The target is an XRE family transcriptional regulator from an unclassified Mesorhizobium.

Target sequence: MQSTDIIDTVNAVLRSTRTRQRELAEFCRVTQGHVSKVLSRKVPPSAGLEADLADWLVKADSTATASGSELEEAMSRLRNAPEEHRMHILHILNNLSALV

Starting nanobody, numbered sequentially along the chain: QVQLQESGGGLVQAGGSLRLSCAASGRSISGYTVGWFRQAPGKEREFVATVLENLGVTVYADFVKGRFTLSRDNAKNMVYLQMNSLKPEDTAVYYCGAVGRFGGGFYANKADYWGQGTQVTVSS

The two are predicted to dock like this:
């Protein structure tokens, strides 16, 4: 397990996902030029930009388990549902599982 | 509902250490991304650290520079932040936040659930 700073991590994830810096800039609502300077360490990220980069990484982490994990994602959300709805949720899940 | 409660803050001299704890209750945090954030007076809340379990990396804000270590104990429903080599600019209220995969928040600094915060004060 690697402990890395956020700039190094963002650069690595952009490369592995082949994501353009323009797309990251749009997510963070800054110019591509500003993102480029931050990712090359010419300027430090503001607190706001750093928070957006962290959110982008969280989203990228979630999609790293795309296929089977979409079902697990849905189950996790249902597991976190309010307890007063538990019986309804279980009933719905049982009905859905009967389709397979 | 997840309820988060931070503890472990206090007054410490520069160069010192503190260990912050984030206790979760109500539900397990195993399905959430949990992170640490901080906010100094007059400033916006900023990212400190989180773990990205699928990518297999613990991520720290640029200012941390190896001084902090995040760890997680899912069995105890706890997240920790070990802070070493503290500086006066680390003075802030520290929050833990949790984001579900389909939760309402899209930003780590605007997580679905926040704790009430714990004050860290670093004197020179």
């Amino acid at each position: 397990m690697q402990s890395t700073d956020i700039i190094d991590t963002v650069n690595a994830v952009l490369r592995s996902t082949r994501t353009r810096q323009r797309e990251l800039a749009e997510f963070c609502r800054v110019t591509q030029g500003h993102v480029s300077k931050v990712l090359s360490r010419k300027v430090p990220p503001s607190a706001g930009l750093e928070a957006d980069l962290a959110d982008w990484l969280v989203k990228a982490d979630s999609t790293a388990t795309a296929s089977g994990s979409e079902l697990e994602e849905a189950m996790s959300r249902l597991r976190n549902a309010p307890e007063e709805h538990r019986m309804h949720i279980l009933h719905i899940l049982n009905n859905l599982s009967a389709l397979v | 509902q997840v309820q988060l409660q931070e503890s472990g803050g206090g007054l410490v001299q520069a160069g010192g250490s503190l260990r912050l704890s984030c206790a979760a209750s109500g539900r397990s945090i195993s399905g959430y991304t949990v992170g640490w954030f901080r906010q100094a007076p007059g400033k916006e809340r900023e990212f400190v650290a989180t773990v990205l379990e699928n990518l297999g990396v613990t991520v720290y804000a640029d200012f941390v520079k190896g001084r902090f270590t995040l760890s997680r104990d899912n069995a105890k429903n706890m997240v920790y932040l070990q802070m070493n080599s503290l500086k006066p600019e680390d003075t802030a209220v520290y929050y833990c936040g949790a984001v579900g995969r389909f939760g309402g928040g899209f930003y780590a600094n605007k997580a679905d659930y926040w704790g009430q915060g714990t004050q860290v004060t670093v004197s020179s």

All structures and outcomes here are computed predictions, and none has been measured.

## Position 109

What does N109A do in the binder's CDR3 loop? Predicted affinity stays about the same, and the starting design remains the baseline. Neither asparagine nor alanine keeps steady contact with the target.

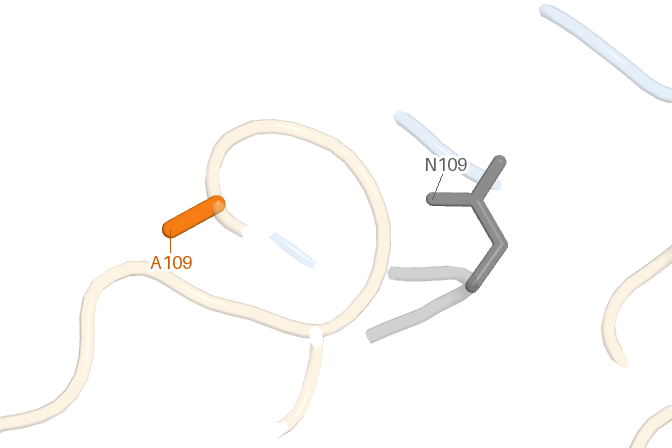
N109A, with the old side chain in gray overlaid on the new in orange; target residues, blue elsewhere, are too distant to draw. Here and below, any dashes link polar atoms that lie close in one sampled model; a bond that most other predictions lack is treated as absent in the text.

## Positions 56, 106 and 108

How do G56Y, F106L and A108V fare together? The calculation shows no real preference, so none is kept. Y56 makes a backbone hydrogen bond with target Q2 and V108 meets target V58, while position 106 loses its faint contact with target D55.

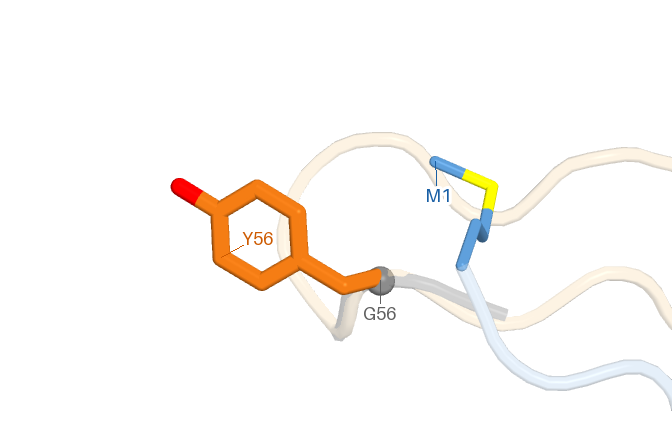
G56Y beside target M1.

## Methionine at 52

What follows from L52M in CDR2? The variant is predicted to bind more weakly. Leucine rests against target L57, V58 and D61, whereas methionine misses V58. The pose shifts, and binder L55 loses its packing against D61. The branched leucine probably fits this patch better.

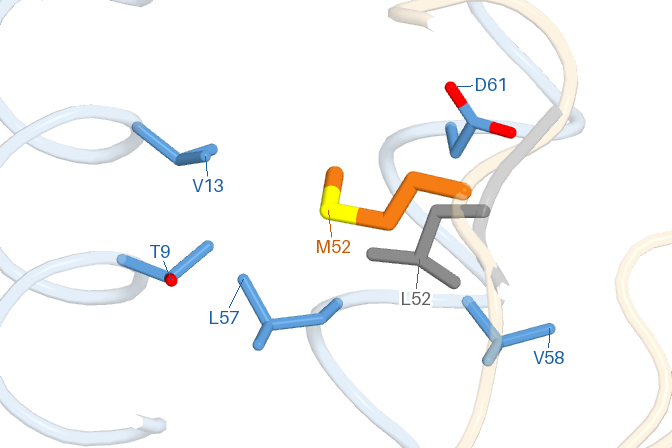
L52M with target L57, V58 and D61.

## Aspartate at 53

Does shortening an acidic side chain with E53D matter? The modelled interaction is essentially unchanged, and the baseline stands. Both residues only graze target D61.

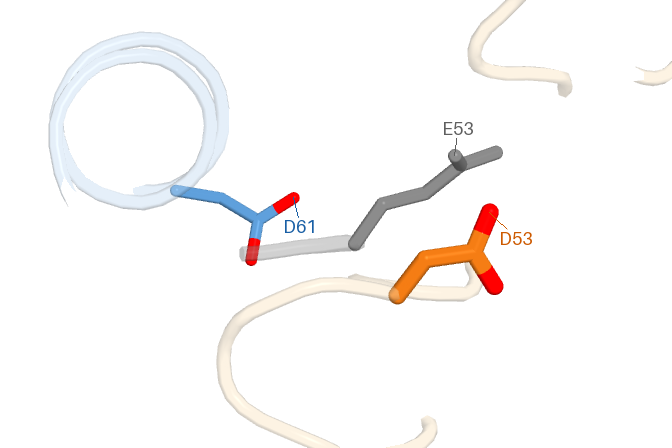
E53D beside target D61.

## Arginine at 55

What happens when L55R introduces a positive charge? Predicted affinity holds level, so leucine stays. Arginine keeps the backbone hydrogen bond to target D61, adds a salt bridge to it and reaches target V13. Binder V59 loses contact with target L57, which may offset those gains.

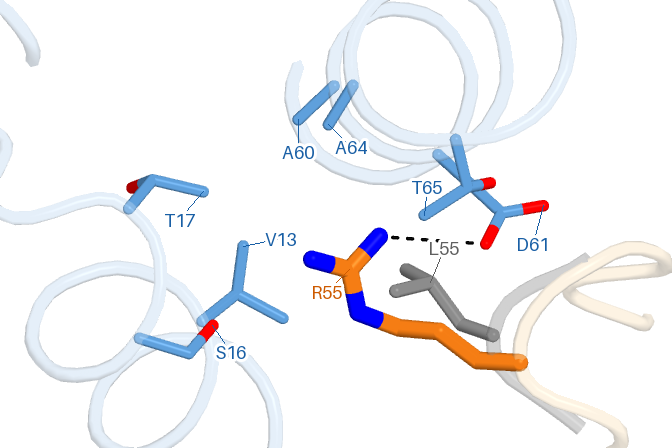
L55R with target V13, D61 and A64.

## Phenylalanine at 107

What comes of removing a hydroxyl with Y107F? Predicted affinity rises, and this variant becomes the baseline. The backbone hydrogen bond to target D55 persists, but the residue now lies against target V58 instead of D55, plausibly a better partner for a nonpolar ring. Binder D62 and F106 also gain contacts with target P45 and D55, respectively.

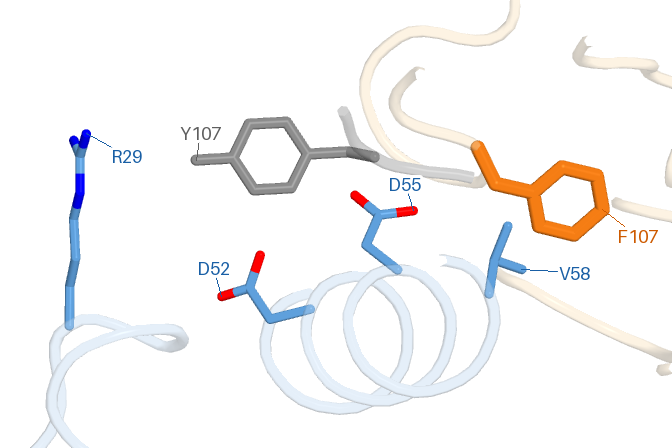
Y107F with target D52, D55 and V58.

## Position 57

How does the binder respond to V57S? The modelled interface deteriorates sharply. Valine brushes target M1, Q2, T4 and T9, while serine brushes only M1 and Q2. Such light contacts hardly explain so large an effect, though valine may help hold the local backbone extended.

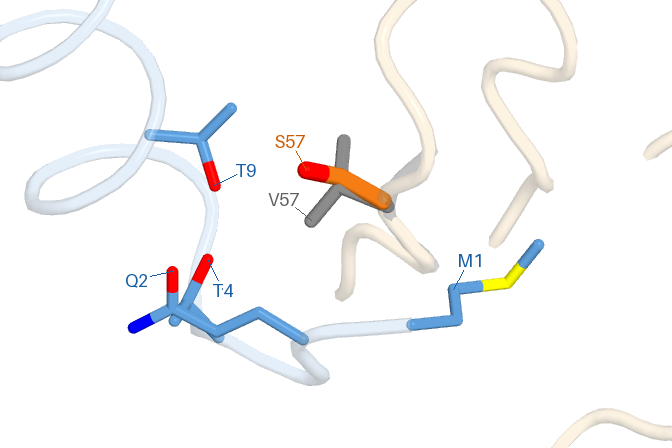
V57S with target M1, Q2, T4 and T9.

## Position 54

What does an aromatic ring do in N54Y? The variant is predicted to bind much more weakly. Tyrosine retains the backbone hydrogen bond to target D61 and contact with target T65. It loses asparagine's packing against D61 and its hydrogen bond to that residue's backbone, suggesting that the small amide anchors the loop.

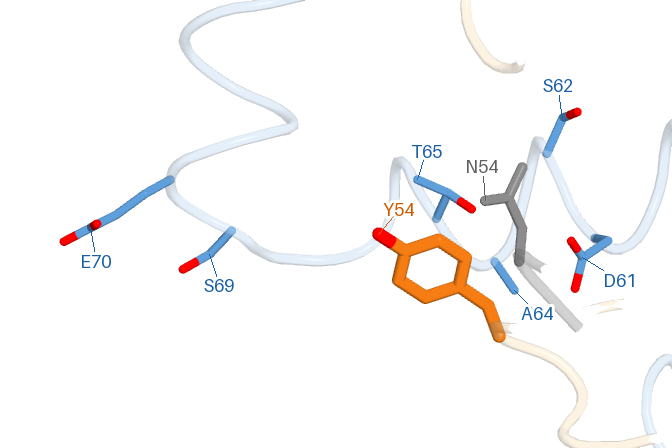
N54Y with target D61, A64 and T65.

## Proline at 55

How does L55P compare with the baseline? It is strongly disfavored by the calculation. Leucine touches target D61 and A64 and bonds to D61 through its backbone, but the variant cannot be placed reliably. Proline lacks the backbone NH that leucine and arginine share, so it may break that bond or distort the loop.

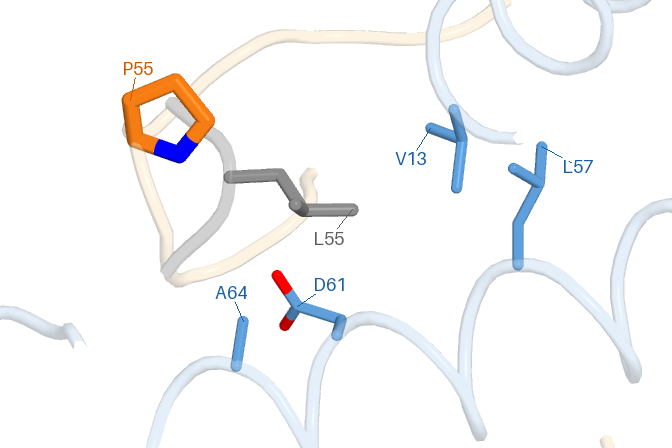
L55P overlaid on the earlier pose, with target L57, D61 and A64.

## Positions 52, 56 and 107

What is the joint effect of L52T, G56L and F107Y? Predicted affinity falls steeply, and no dependable pose emerges. In the baseline, binder L52 and F107 both touch target V58, and G56 pairs with the backbone of target Q2. F107Y reverses an earlier gain, but the blame cannot be assigned to one replacement.

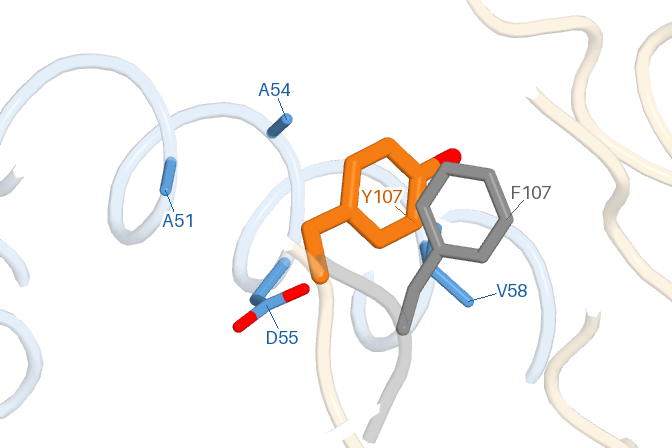
F107Y with target A54, D55 and V58.

## Tyrosine at 106

Does adding a hydroxyl through F106Y make a difference? The modelled interaction is about as strong as before, and the baseline is retained. Either ring sits against target D55.

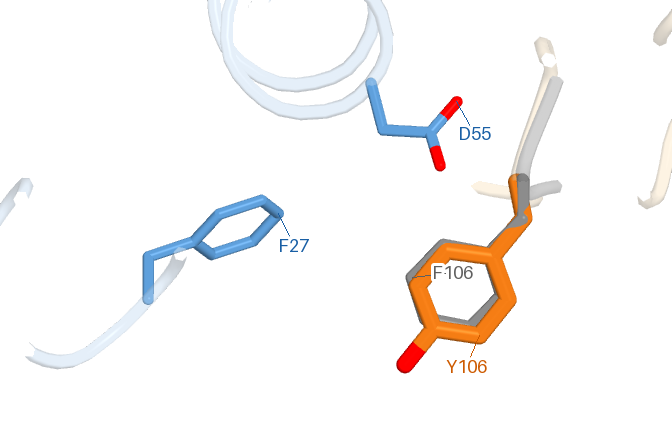
F106Y with target F27 and D55.

## Positions 106, 107 and 108

What if F106Y comes with F107R and A108L? This variant is predicted to bind more tightly, and all three replacements enter the baseline. Position 106 now reaches target F27, V58 and K59 as well as D55. Position 107 gives up its backbone bond to D55 and contact with V58, only skimming F27 and D55. L108 keeps a backbone bond to D55 but loses target A51.

Elsewhere, binder N109 picks up A51 and binder E44 bonds to the backbone of target G48. Since F106Y alone is neutral, its broader contact probably depends on its new neighbors.

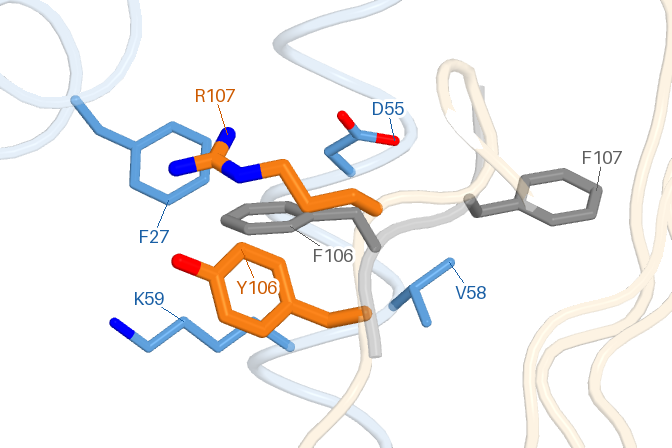
F106Y and F107R with target F27, D55, V58 and K59.

## Positions 52, 58 and 106

Where do L52N, T58I and Y106I lead? The modelled interaction gets far weaker, with no trustworthy placement of the binder. The replacements alter L52 and Y106, which both meet target V58, and T58, whose backbone pairs with target Q2 and T4. Their separate effects are unknown.

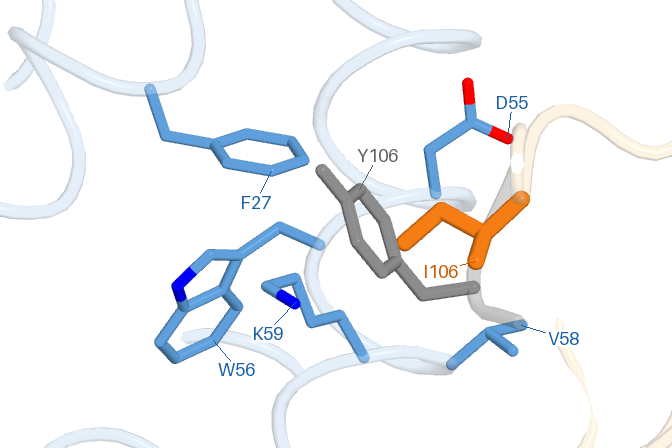
Y106I with target F27, D55, V58 and K59.

## Arginine at 52

What does L52R do alone? Predicted affinity drops a long way, and the pose becomes uncertain. A long, charged side chain probably cannot settle where leucine meets the nonpolar target residues L57 and V58, even with acidic D61 nearby.

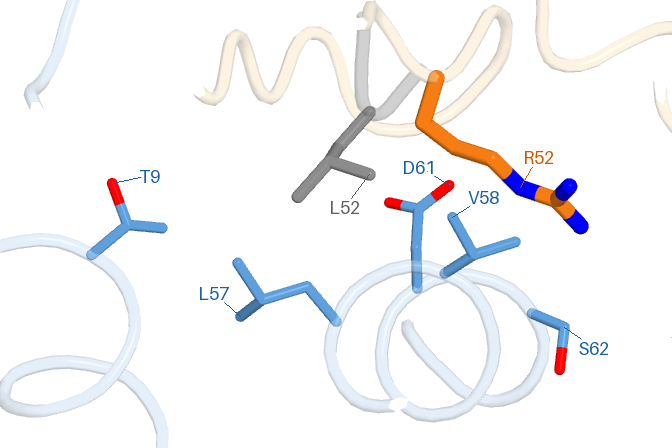
L52R overlaid on the earlier pose, with target L57, V58 and D61.

## Positions 56, 106 and 109

How does the combination G56D, Y106R and N109H perform? The calculation disfavors it. D56 loses the backbone bond with target Q2, R106 holds none of tyrosine's contacts, and binder D62 leaves target P45. These losses apparently outweigh new hydrogen bonds from H109 to target D55 and binder G104 to target S62, plus a salt bridge from binder R107 to target D52.

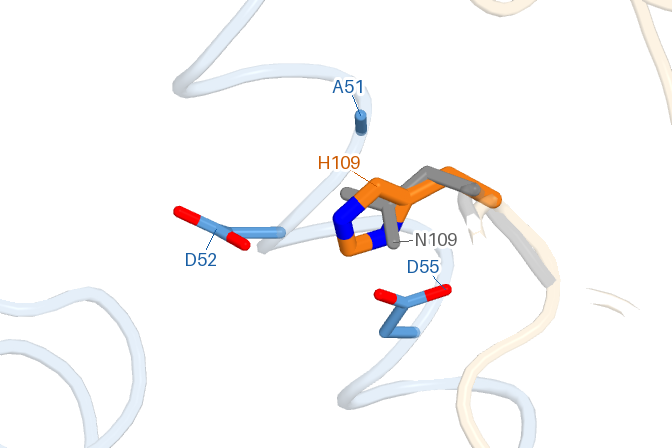
N109H with target A51, D52 and D55.

## Position 101

What happens when R101G removes a CDR3 side chain? The modelled interface deteriorates. Neither residue touches the target steadily, yet binder E53 loses its backbone bond to target D61 and binder Y106 loses contact with target D55. The effect may be indirect, through a more flexible loop.

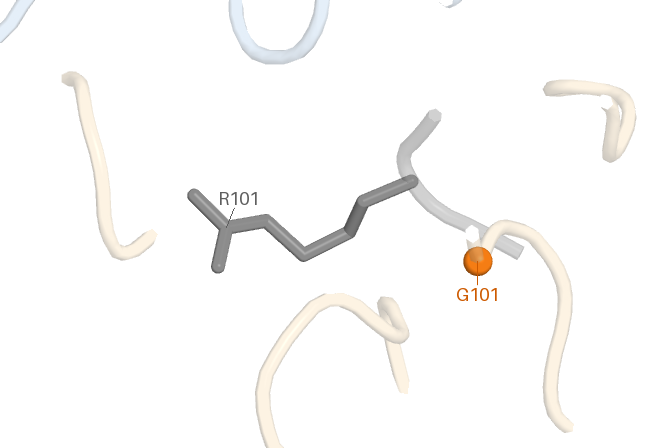
R101G with the old binder overlaid on the new pose and no target residue near enough to draw.

## Serine at 109

What is the effect of N109S? The modelled interface improves, and serine joins the baseline. It keeps the backbone hydrogen bond to target D55 and adds one from its side chain. That bond may outweigh the lost contacts of position 109 with target A51 and of binder Y106 with D55. The neutral N109A belongs to a different setting, in which this position has no steady target contact.

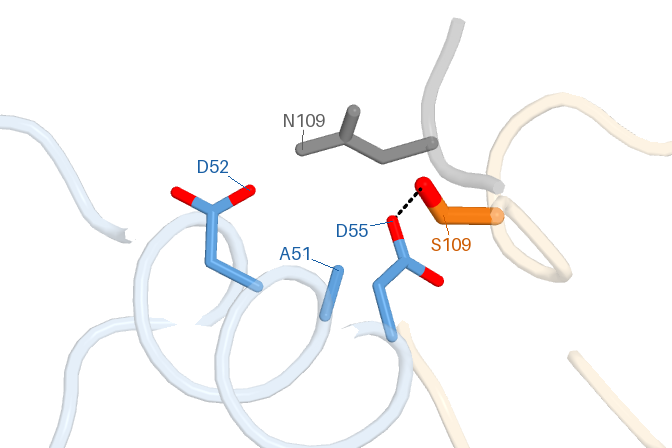
N109S with target A51, D52 and D55.

## Positions 106, 107 and 109

What do Y106N, R107F and S109N do together? Predicted binding is much weaker. N106 only grazes target V58, where tyrosine covers F27, V58 and K59. In this baseline, binder R107 forms salt bridges with target D52 and D55, which phenylalanine cannot make, and N109 lacks serine's side-chain bond to D55. Any of these losses could contribute.

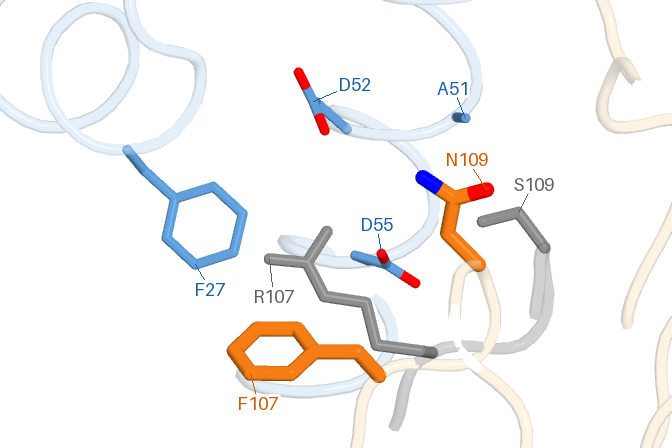
R107F and S109N with target F27, A51, D52 and D55.

## Arginine at 53

What does reversing a charge with E53R bring? Predicted affinity falls sharply. The backbone bond to target D61 survives, but binder G56 loses its backbone pairing with target Q2. Since aspartate is tolerated in the starting design, arginine's charge or bulk may unsettle CDR2.

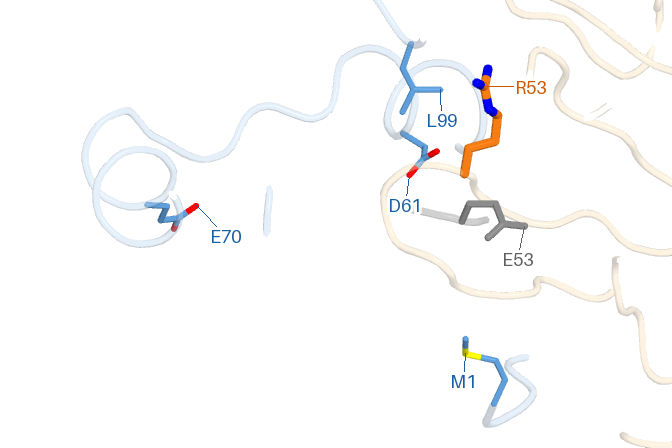
E53R with target M1, D61 and E70.

## The resulting design

The best design is the baseline reached with N109S. Relative to the start it carries F106Y, Y107R, A108L and N109S, and it is predicted to bind far more tightly, with a confidently modelled interface.

Final sequence: QVQLQESGGGLVQAGGSLRLSCAASGRSISGYTVGWFRQAPGKEREFVATVLENLGVTVYADFVKGRFTLSRDNAKNMVYLQMNSLKPEDTAVYYCGAVGRFGGGYRLSKADYWGQGTQVTVSS

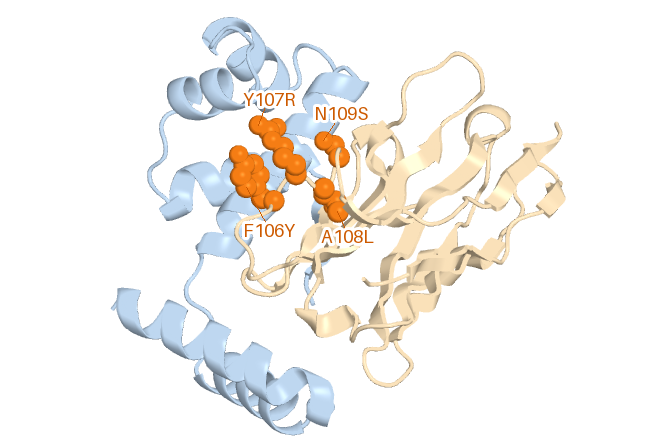
The final complex, with the target pale blue, the binder pale orange and side chains that differ from the start as orange spheres.

## What the target wants

The predictions favor a binder whose G56, T58 and Y60 pair backbone to backbone with the target's N-terminal stretch from Q2 to I6, with valine kept at binder position 57. The framework takes part too: F47 meets target I6 and A54, and D62 forms a salt bridge with target R41.

In CDR2, they favor leucine at 52 against target L57 and V58, an acidic residue at 53, and asparagine at 54 bonding to target D61. Position 55 accepts leucine or arginine, both of which preserve its backbone bond to D61.

In CDR3, the favored combination sets tyrosine at 106 against target F27, V58 and K59, arginine at 107 beside target D52 and D55, leucine at 108 on V58, and a serine hydroxyl at 109 toward D55. Binder R101, which pairs with target E70 in the final model, is best retained.

The predictions argue against methionine or arginine at 52, arginine at 53, tyrosine at 54, proline at 55, serine at 57 and glycine at 101.